The target is FliT, a flagellar protein from Gammaproteobacteria, best known as a chaperone for the protein that caps the flagellar filament. The chain shown may be one domain of it.

Target sequence: MPSRQQHWEAIVALSRRMQSLAREGQWDEVTALELQRRNDMEAFFSRQVTADEAEFIAEGIREVMDLDRETMVRCAAAREETGKQAGVVHQGRRMEAAYNGNR

The site is a mostly helical surface. Nonpolar residues such as Trp27, Val30, Met41, Ile57, Ile61 and Met65 share it with charged ones: Glu34, Arg62, Arg69 and Arg79. The binder is a minibinder of 78 residues, with two helices that meet the target and an acidic stretch between them.

Starting design: MENQFDILSELERILQIASMMFARVIESLIRNVEEAEESGDDDEDDDEEAEKLLEILEEVAQAFEVYTQQAIPPPPLQ

Predicted starting complex, target first:
């Protein structure tokens, strides 16, 4: 049975995996891990946090902020690059067959 | 299935929301420590421990404010 700290460290580890996957451009996997992290955080914080937990949670949040910042920077760069490619070749393709956009 | 641009746009928005959630967690931790300090009956010992915890939490909160300002441009001057 993982302790509260081990549970929290697993959440932080998800963020490290997200950053690693972002470096490899595997954005579908980053999105899947973020959903898993979100669910784990909801479960973790469904219990009130005690004072003796505050330090390791706060330190983990600091690390996650740094990790998520790099992931977000890479995500924004990839989105911008994809937009350039889409602007050049985007709309002559099978997108009309899907007709999701109704446009 | 969805195009890459839409996936990346959604992920960026989700990460911004996660950052706001972390800020709320930090605020909640500060409140919990402050409430325990107020209700404590032996505040000499708990006072020192609570001050150390508040110091750590405030440092993280400051780091978060800087991070948020860098990720979200400040409002226009004027």

Structures and binding changes alike are computed, by a model that scores predicted interfaces; nothing here is measured. The starting design is the first baseline, and each variant is compared with the baseline of its moment.

## Variant 1: positions 4 and 11

What do p.Gln4Ser and p.Leu11Ala, made together, do to the interaction with the target? In the baseline, binder Gln4 packs against target Thr82, and Leu11 lies against Trp27, Val30 and Cys75.

Result: Nothing notable; the interaction is predicted to hold, and the baseline stays. Ser4 hardly reaches Thr82, and Ala11 keeps only Trp27. Both new side chains are smaller, which probably explains the lost contacts, yet the prediction hardly registers them.

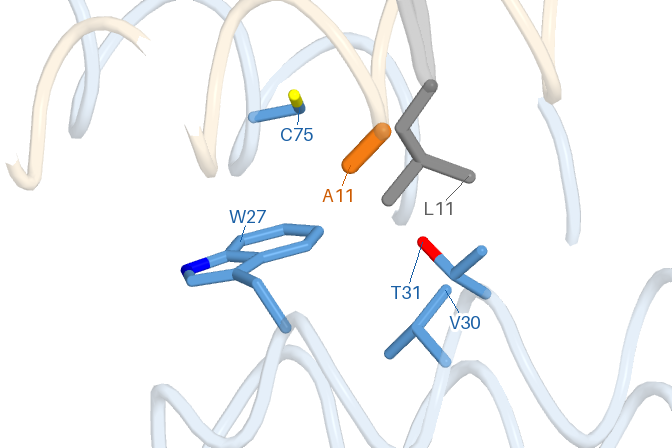
Close-up of p.Leu11Ala, with the old side chain in gray, the new one in orange, and target residues Trp27, Val30, Thr31 and Cys75 in blue. Throughout, dashed lines are the polar contacts of just the one model drawn; the discussion ignores those that don't recur across predictions.

## Variant 2: positions 14 and 26

Binder Ile14 packs on target Glu34, and Ile26 on Ala58 and Ile61. Would a variant with p.Ile14Met and p.Ile26Val bind the target better or worse than the baseline?

Result: Better, by prediction, so both mutations carry forward into a new baseline. Met14 now touches Thr31, Glu34 and Leu35, while the smaller Val26 keeps Ile61 and gives up Ala58. Methionine's longer side chain may help by reaching more of the target, but the pair was tested together, so neither mutation can claim the gain.

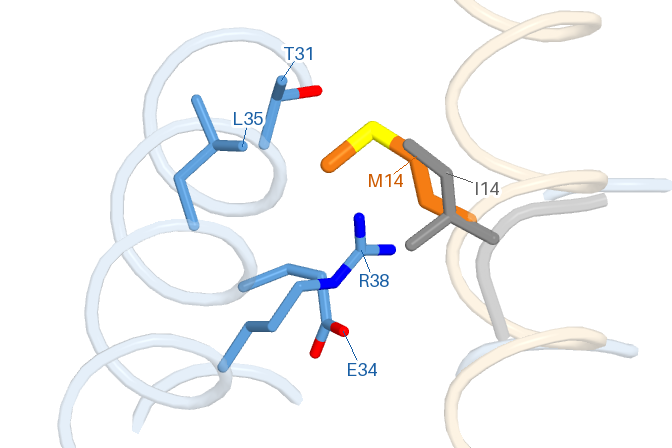
Close-up of p.Ile14Met, with target residues Thr31, Glu34, Leu35 and Arg38.

## Variant 3: positions 59 and 67

On the second helix, binder Glu59 forms a salt bridge with target Arg62, and Tyr67 packs on Arg69. Do p.Glu59Tyr and p.Tyr67Asp render the binder less effective at binding the target?

Result: No; it is predicted to be equally effective, and the baseline stays. Tyr59 packs on Arg62 without a salt bridge, while Asp67 forms one with Arg69. One charge pairing goes as another arrives, which may be why the prediction balances out.

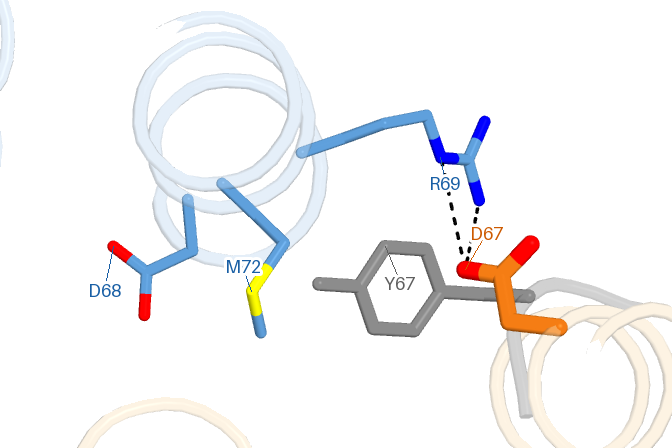
Close-up of p.Tyr67Asp, with target residues Asp68, Arg69 and Met72.

## Variant 4: positions 8 and 53

Binder Leu8 sits against target Trp27, Cys75, Ala78 and Arg79. Leu53, on the other helix, touches Ala54 and Glu55. Do p.Leu8Met and p.Leu53Ile make this binder stickier to the target?

Result: No, about equally sticky in the model's estimate; the baseline stays. Met8 keeps all four contacts and adds Thr82, and Ile53 keeps both of its own. Nonpolar side chains replace nonpolar side chains, so a small effect is unsurprising.

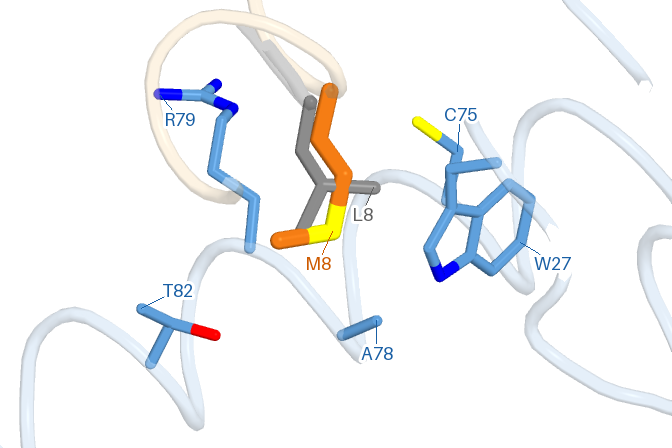
Close-up of p.Leu8Met, with target residues Trp27, Cys75, Ala78, Arg79 and Thr82.

## Variant 5: positions 11 and 56

Say we engineer p.Leu11Val and p.Ile56Arg into the binder. Leu11 now packs on target Trp27, Val30, Thr31 and Cys75, while Ile56 only grazes Ala58, Arg62 and their neighbors. Gain, loss, or no real change in binding?

Result: No real change is predicted, and the baseline stays. Val11 loses only Thr31. Arg56 forms a salt bridge with the target's own Glu59, a pairing of opposite charges. That new bridge brings no visible benefit, and the contacts don't say why.

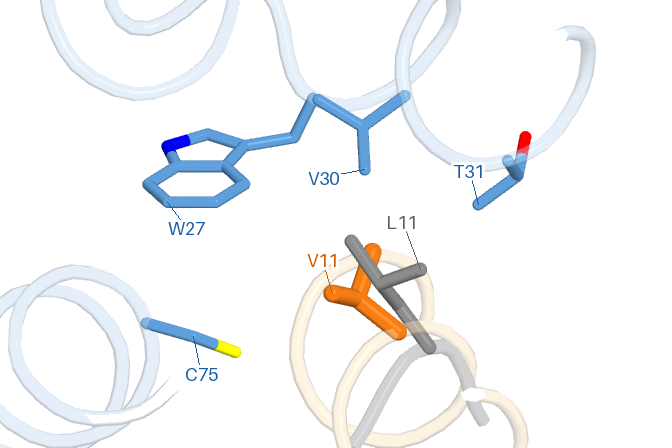
Close-up of p.Leu11Val, with target residues Trp27, Val30, Thr31 and Cys75.

## Variant 6: positions 9 and 22

What do p.Ser9Asn and p.Phe22Met do to the interaction? Binder Ser9 makes only slight contact with target Arg79. Phe22 is well buried against Arg37, Met41, Ile61 and Val64.

Result: Nothing notable; the interaction is expected to hold, and the baseline stays. Asn9 gains a hydrogen bond to Arg79, and Met22 keeps everything but Arg37. Methionine is also large and nonpolar, which likely lets it stand in for the aromatic ring.

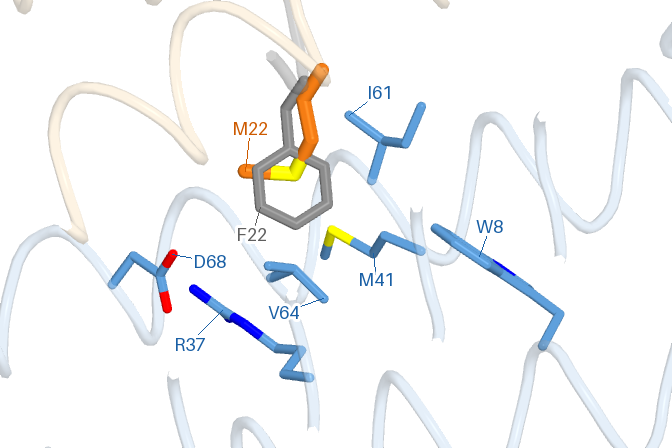
Close-up of p.Phe22Met, with target residues Trp8, Arg37, Met41, Ile61, Val64 and Asp68.

## Variant 7: positions 18 and 63

Binder Ala18 lies loosely near target Glu34 and Arg37, and Ala63 packs on Met65. Would a variant with p.Ala18Gly and p.Ala63Ile bind better or worse than the baseline?

Result: Worse, by prediction, so the baseline stays. Gly18 remains near Glu34 alone, and Ile63 still packs on Met65. Elsewhere, Leu15 loses Thr71 and Gln16 loses Met72, but variant 6 lost the same two contacts without a predicted penalty. The contacts don't explain this result.

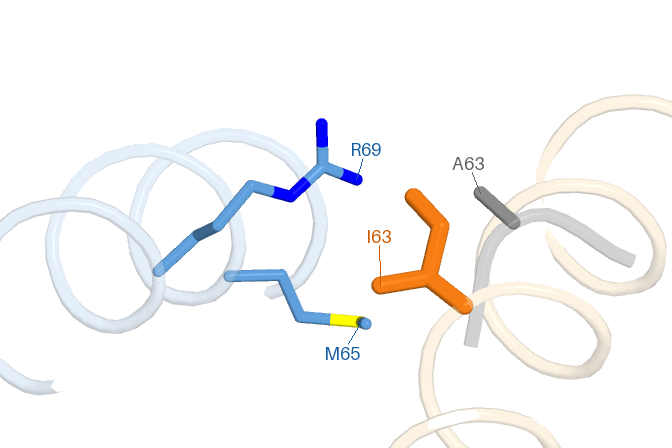
Close-up of p.Ala63Ile, with target residues Met65 and Arg69.

## Variant 8: positions 29 and 63

Do p.Leu29Met and p.Ala63Phe render the binder less effective? Binder Leu29 packs among target Val49, Ala54 and Ile57; Ala63 again starts on Met65.

Result: No; equally effective, as modelled, and the baseline stays. Met29 keeps its three contacts and adds Ala58, while Phe63 adds Arg69. Contacts made by Phe22, Val25 and Tyr67 drop out, which may offset those additions.

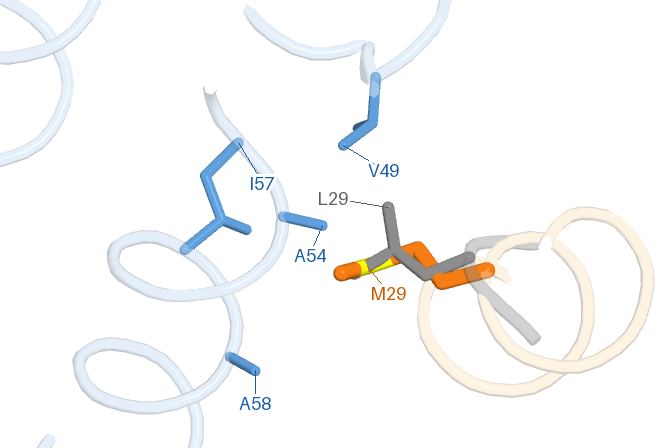
Close-up of p.Leu29Met, with target residues Val49, Ala54, Ile57 and Ala58.

## Variant 9: positions 8 and 12

Return to Leu8, against target Trp27, Cys75, Ala78 and Arg79. One turn along the helix, binder Glu12 packs on Ala76 and forms a salt bridge with Arg79. Do p.Leu8Asp and p.Glu12Met make the binder stickier?

Result: No, far less sticky by prediction, and the baseline stays. The model no longer places the binder reliably, so there are no new contacts to read. A likely reason is charge: the pair puts an acid where a nonpolar side chain sat and removes the acid that paired with Arg79. Their shares can't be separated.

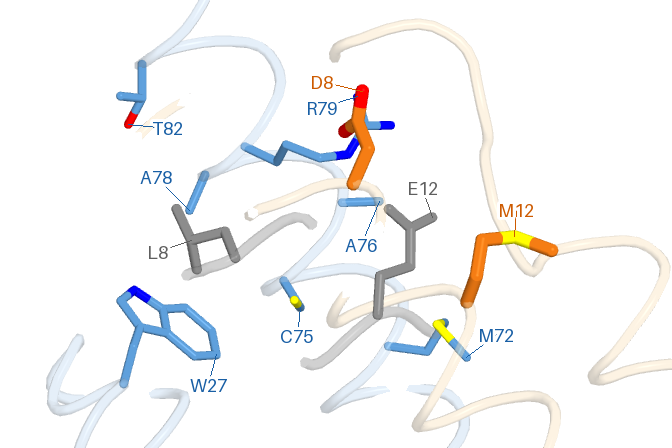
Close-up of p.Leu8Asp and p.Glu12Met, laid onto the earlier design's pose, with target residues Trp27, Met72, Cys75, Ala76, Ala78, Arg79 and Thr82.

## Variant 10: positions 8 and 59

Say we engineer p.Leu8Phe and p.Glu59Ser into the binder. Leu8 has its usual four contacts, and binder Glu59 holds its salt bridge with target Arg62. Gain, loss, or no real change?

Result: A loss is predicted, and the baseline stays. Phe8 keeps all four contacts and adds Thr82, whereas Ser59 scarcely meets Arg62. The missing charge pairing is a plausible cause, though Phe8 isn't cleared, since the two were tested together.

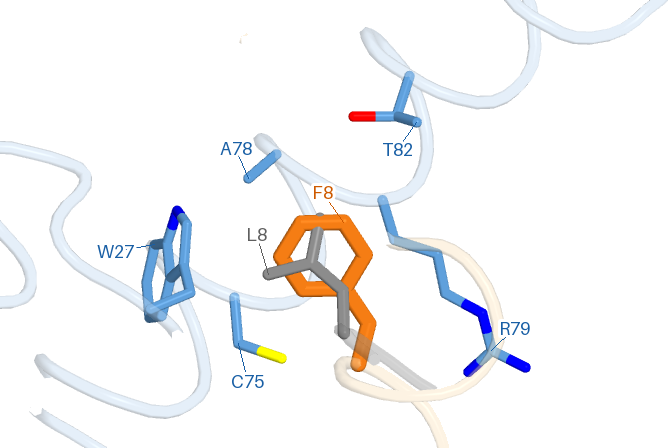
Close-up of p.Leu8Phe, with target residues Trp27, Cys75, Ala78, Arg79 and Thr82.

## Variant 11: positions 4 and 60

What do p.Gln4Lys and p.Val60Leu do to the interaction? Binder Gln4 now only brushes target Trp27 and Thr82, and Val60 packs on Arg62.

Result: They are predicted to tighten it, and both carry forward into a new baseline. Lys4 packs on Thr82, and Leu60 touches Ala58 as well as Arg62. The larger side chain at 60 may simply cover more surface, but the pair shares the credit.

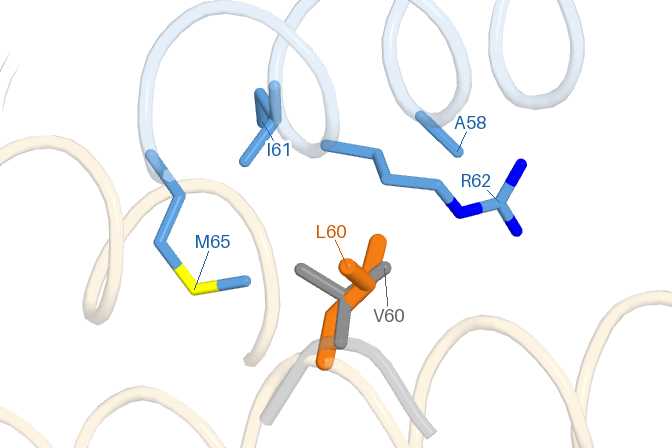
Close-up of p.Val60Leu, with target residues Ala58, Ile61, Arg62 and Met65.

## Variant 12: positions 12 and 16

Binder Glu12 packs on target Met72 and Ala76 and keeps its salt bridge with Arg79. Gln16 lies lightly against Met72. Would a variant with p.Glu12Lys and p.Gln16Leu bind better or worse than the baseline?

Result: Far worse, by prediction, and the baseline stays. Again the model finds no dependable placement. Lys12 would set a positive charge near the positive Arg79, a likely source of repulsion, though Leu16 may contribute too.

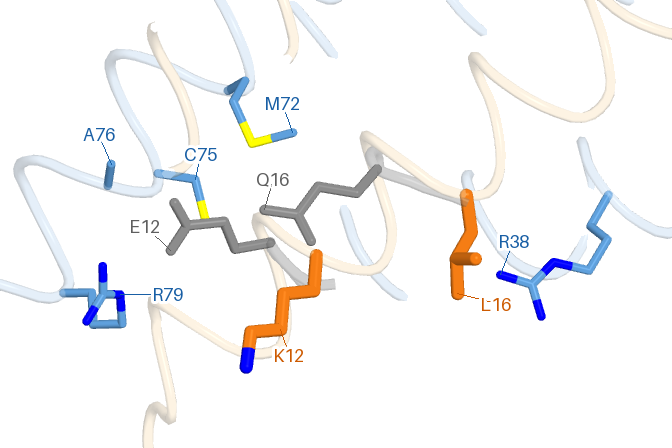
Close-up of p.Glu12Lys and p.Gln16Leu, laid onto the earlier design's pose, with target residues Arg38, Met72, Cys75, Ala76 and Arg79.

## Variant 13: positions 53 and 56

Do p.Leu53Lys and p.Ile56Glu render the binder less effective? Binder Leu53 packs on target Ala54 and Glu55, and Ile56 barely meets Arg62.

Result: Yes, less effective, as predicted; the baseline stays. Lys53 has no steady contact with the target, while Glu56 gains a salt bridge with Arg62. The new bridge evidently doesn't make up the difference, perhaps because a nonpolar contact at 53 is gone.

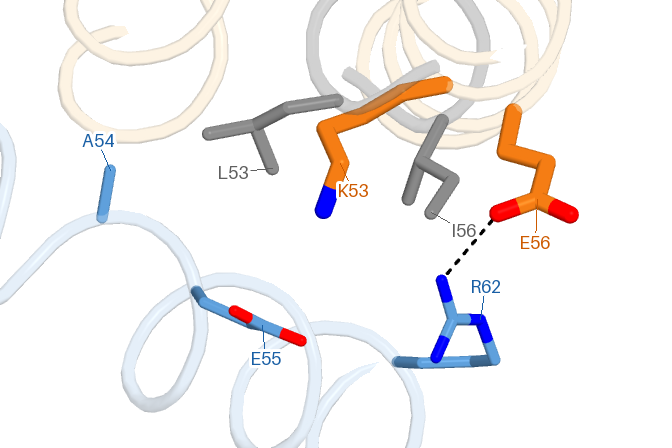
Close-up of p.Leu53Lys and p.Ile56Glu, with target residues Ala54, Glu55 and Arg62.

## Variant 14: positions 12 and 29

Glu12 still packs on target Met72 and Ala76 and pairs with Arg79; Leu29 still sits among Val49, Ala54 and Ile57. Do p.Glu12Asp and p.Leu29Glu make the binder stickier?

Result: No, far less sticky in the prediction, and the baseline stays. No trustworthy placement emerges. Asp12 keeps the negative charge on a shorter side chain, but Glu29 brings a charge in among nonpolar residues, a likely problem. The test doesn't isolate either one.

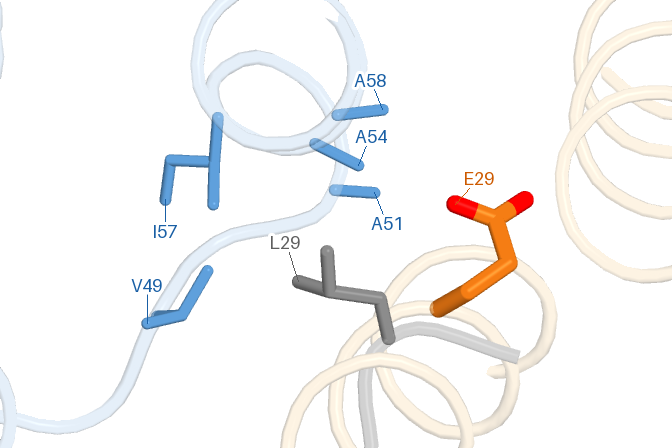
Close-up of p.Leu29Glu, laid onto the earlier design's pose, with target residues Val49, Ala51, Ala54, Ile57 and Ala58.

## Variant 15: positions 4 and 7

Say we engineer p.Lys4Met and p.Ile7Val into the binder. Lys4 packs on target Thr82, and Ile7 skims Asp28 and Thr31. Gain, loss, or no real change?

Result: No real change is predicted, and the baseline stays. Met4 keeps Thr82 and adds Trp27; Val7 still only skims its neighbors. Position 4 seems not to need a charge, perhaps because its contact with Thr82 is packing rather than charge pairing.

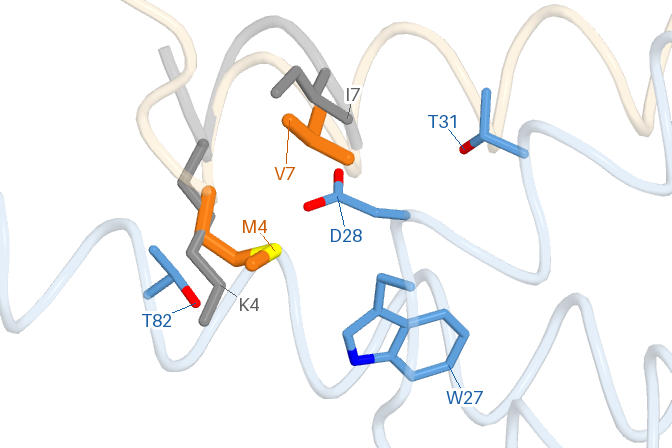
Close-up of p.Lys4Met and p.Ile7Val, with target residues Trp27, Asp28, Thr31 and Thr82.

## Variant 16: positions 9 and 14

What do p.Ser9Thr and p.Met14Gly do to the interaction? Binder Ser9 lies lightly against target Arg79. Met14, carried forward earlier, packs on Thr31, Glu34 and Leu35.

Result: Nothing notable; the interaction is predicted to hold, and the baseline stays. Thr9 behaves like Ser9, and Gly14, with no side chain to pack, only grazes Glu34 and Arg38. Leu11, Leu15 and Met21 each gain a contact, which may compensate. This also weakens the idea that Met14 alone explains the gain in variant 2.

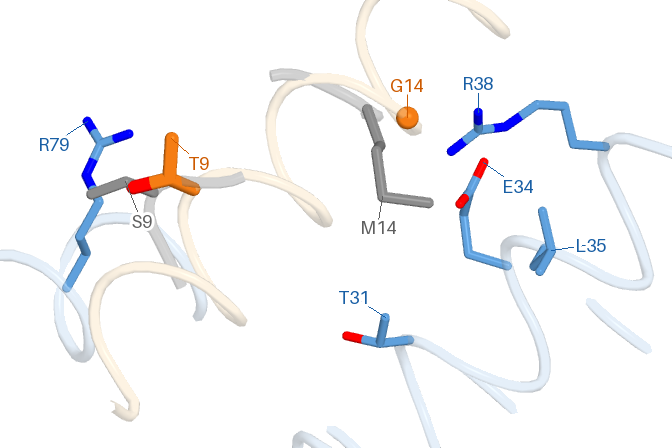
Close-up of p.Met14Gly and p.Ser9Thr, with target residues Thr31, Glu34, Leu35, Arg38 and Arg79.

## Variant 17: positions 53 and 56

Binder Leu53 packs on target Ala54 and Glu55, with Ile56 just touching Arg62. Would a variant with p.Leu53Phe and p.Ile56Phe bind better or worse than the baseline?

Result: Neither; about the same, by prediction, and the baseline stays. Phe53 adds Ala58, and Phe56 packs on Ala58 and Arg62. These large aromatic side chains gain contacts without a predicted gain in binding, and the contacts don't show why.

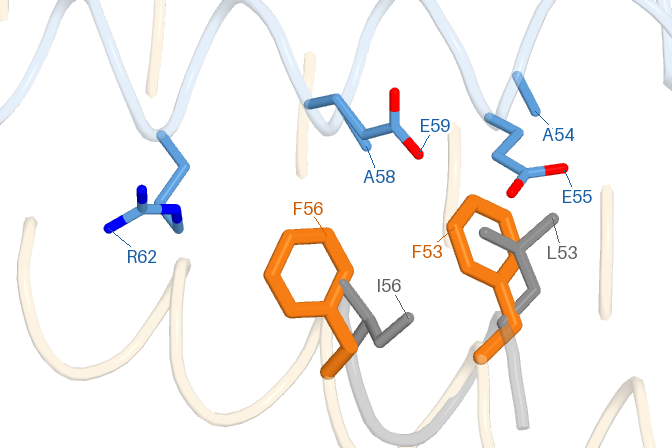
Close-up of p.Leu53Phe and p.Ile56Phe, with target residues Ala54, Glu55, Ala58, Glu59 and Arg62.

## Variant 18: positions 18 and 32

Do p.Ala18Thr and p.Asn32Ile render the binder less effective? Binder Ala18 makes slight contact with target Glu34 and Arg37. Asn32 uses its side chain to hydrogen-bond the backbone of Val49.

Result: No, more effective, by prediction, and both mutations carry forward. Thr18 hydrogen-bonds to Glu34 and packs on Met41. Ile32 trades its hydrogen bond for packing on Val49 and Ala51. Thr18 offers both a polar group and a nonpolar one, which may suit its mixed surroundings, but the pair shares the credit.

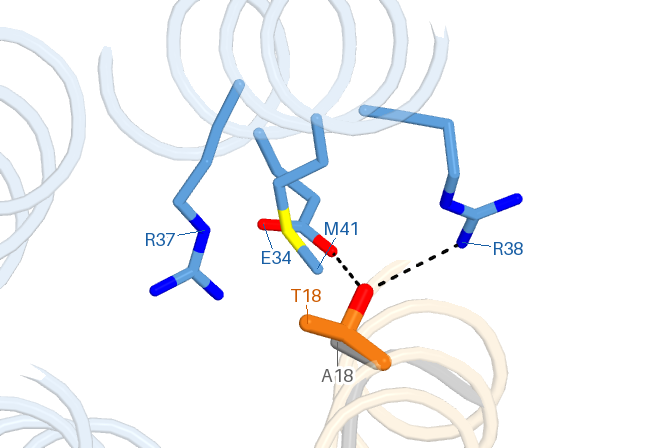
Close-up of p.Ala18Thr, with target residues Glu34, Arg37, Arg38 and Met41.

## What this target wants from a binder

This last baseline is the overall best, predicted to bind far better than the starting design. It carries p.Gln4Lys, p.Ile14Met, p.Ala18Thr, p.Ile26Val, p.Asn32Ile and p.Val60Leu.

Final design: MENKFDILSELERMLQITSMMFARVVESLIRIVEEAEESGDDDEDDDEEAEKLLEILEELAQAFEVYTQQAIPPPPLQ

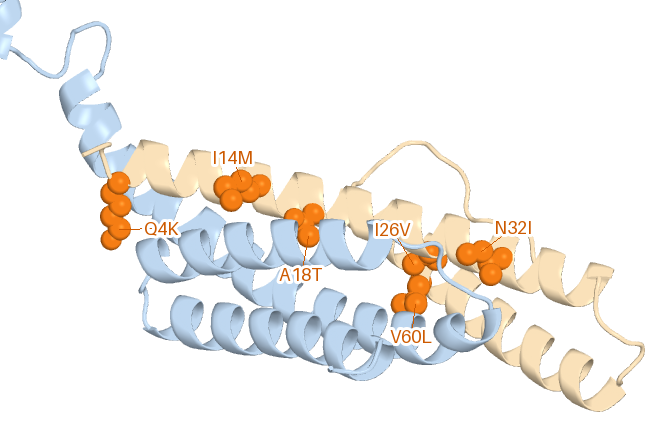
The whole final complex, with the target in pale blue, the binder in pale orange, and the side chains that differ from the start as orange spheres.

So what do the predictions favor? Along the first helix, a nonpolar face: Leu8, Leu11, Phe22, Val25 and Leu29 against target residues such as Trp27, Met41, Ile57 and Ile61. Methionine is tolerated at 8, 22 and 29, and position 11 accepts even alanine. Acids at 8 and 29 appear only in variants predicted to be far worse, so charge there is best avoided, though each came with a change at 12.

Glu12, facing Arg79, looks worth keeping. All three variants that replace it are predicted to fare far worse, though always with a partner mutation. Thr18 and Ile32 are favored as a pair.

On the second helix, the predictions favor a nonpolar residue at 53 and leucine at 60. Glu59 pairs with Arg62; serine there accompanies a loss, while tyrosine is tolerated alongside Asp67. Position 56 is permissive, taking arginine or phenylalanine without a predicted change.

More contacts don't guarantee a better prediction. What this surface seems to ask for is nonpolar side chains against its nonpolar patches and acids opposite its arginines.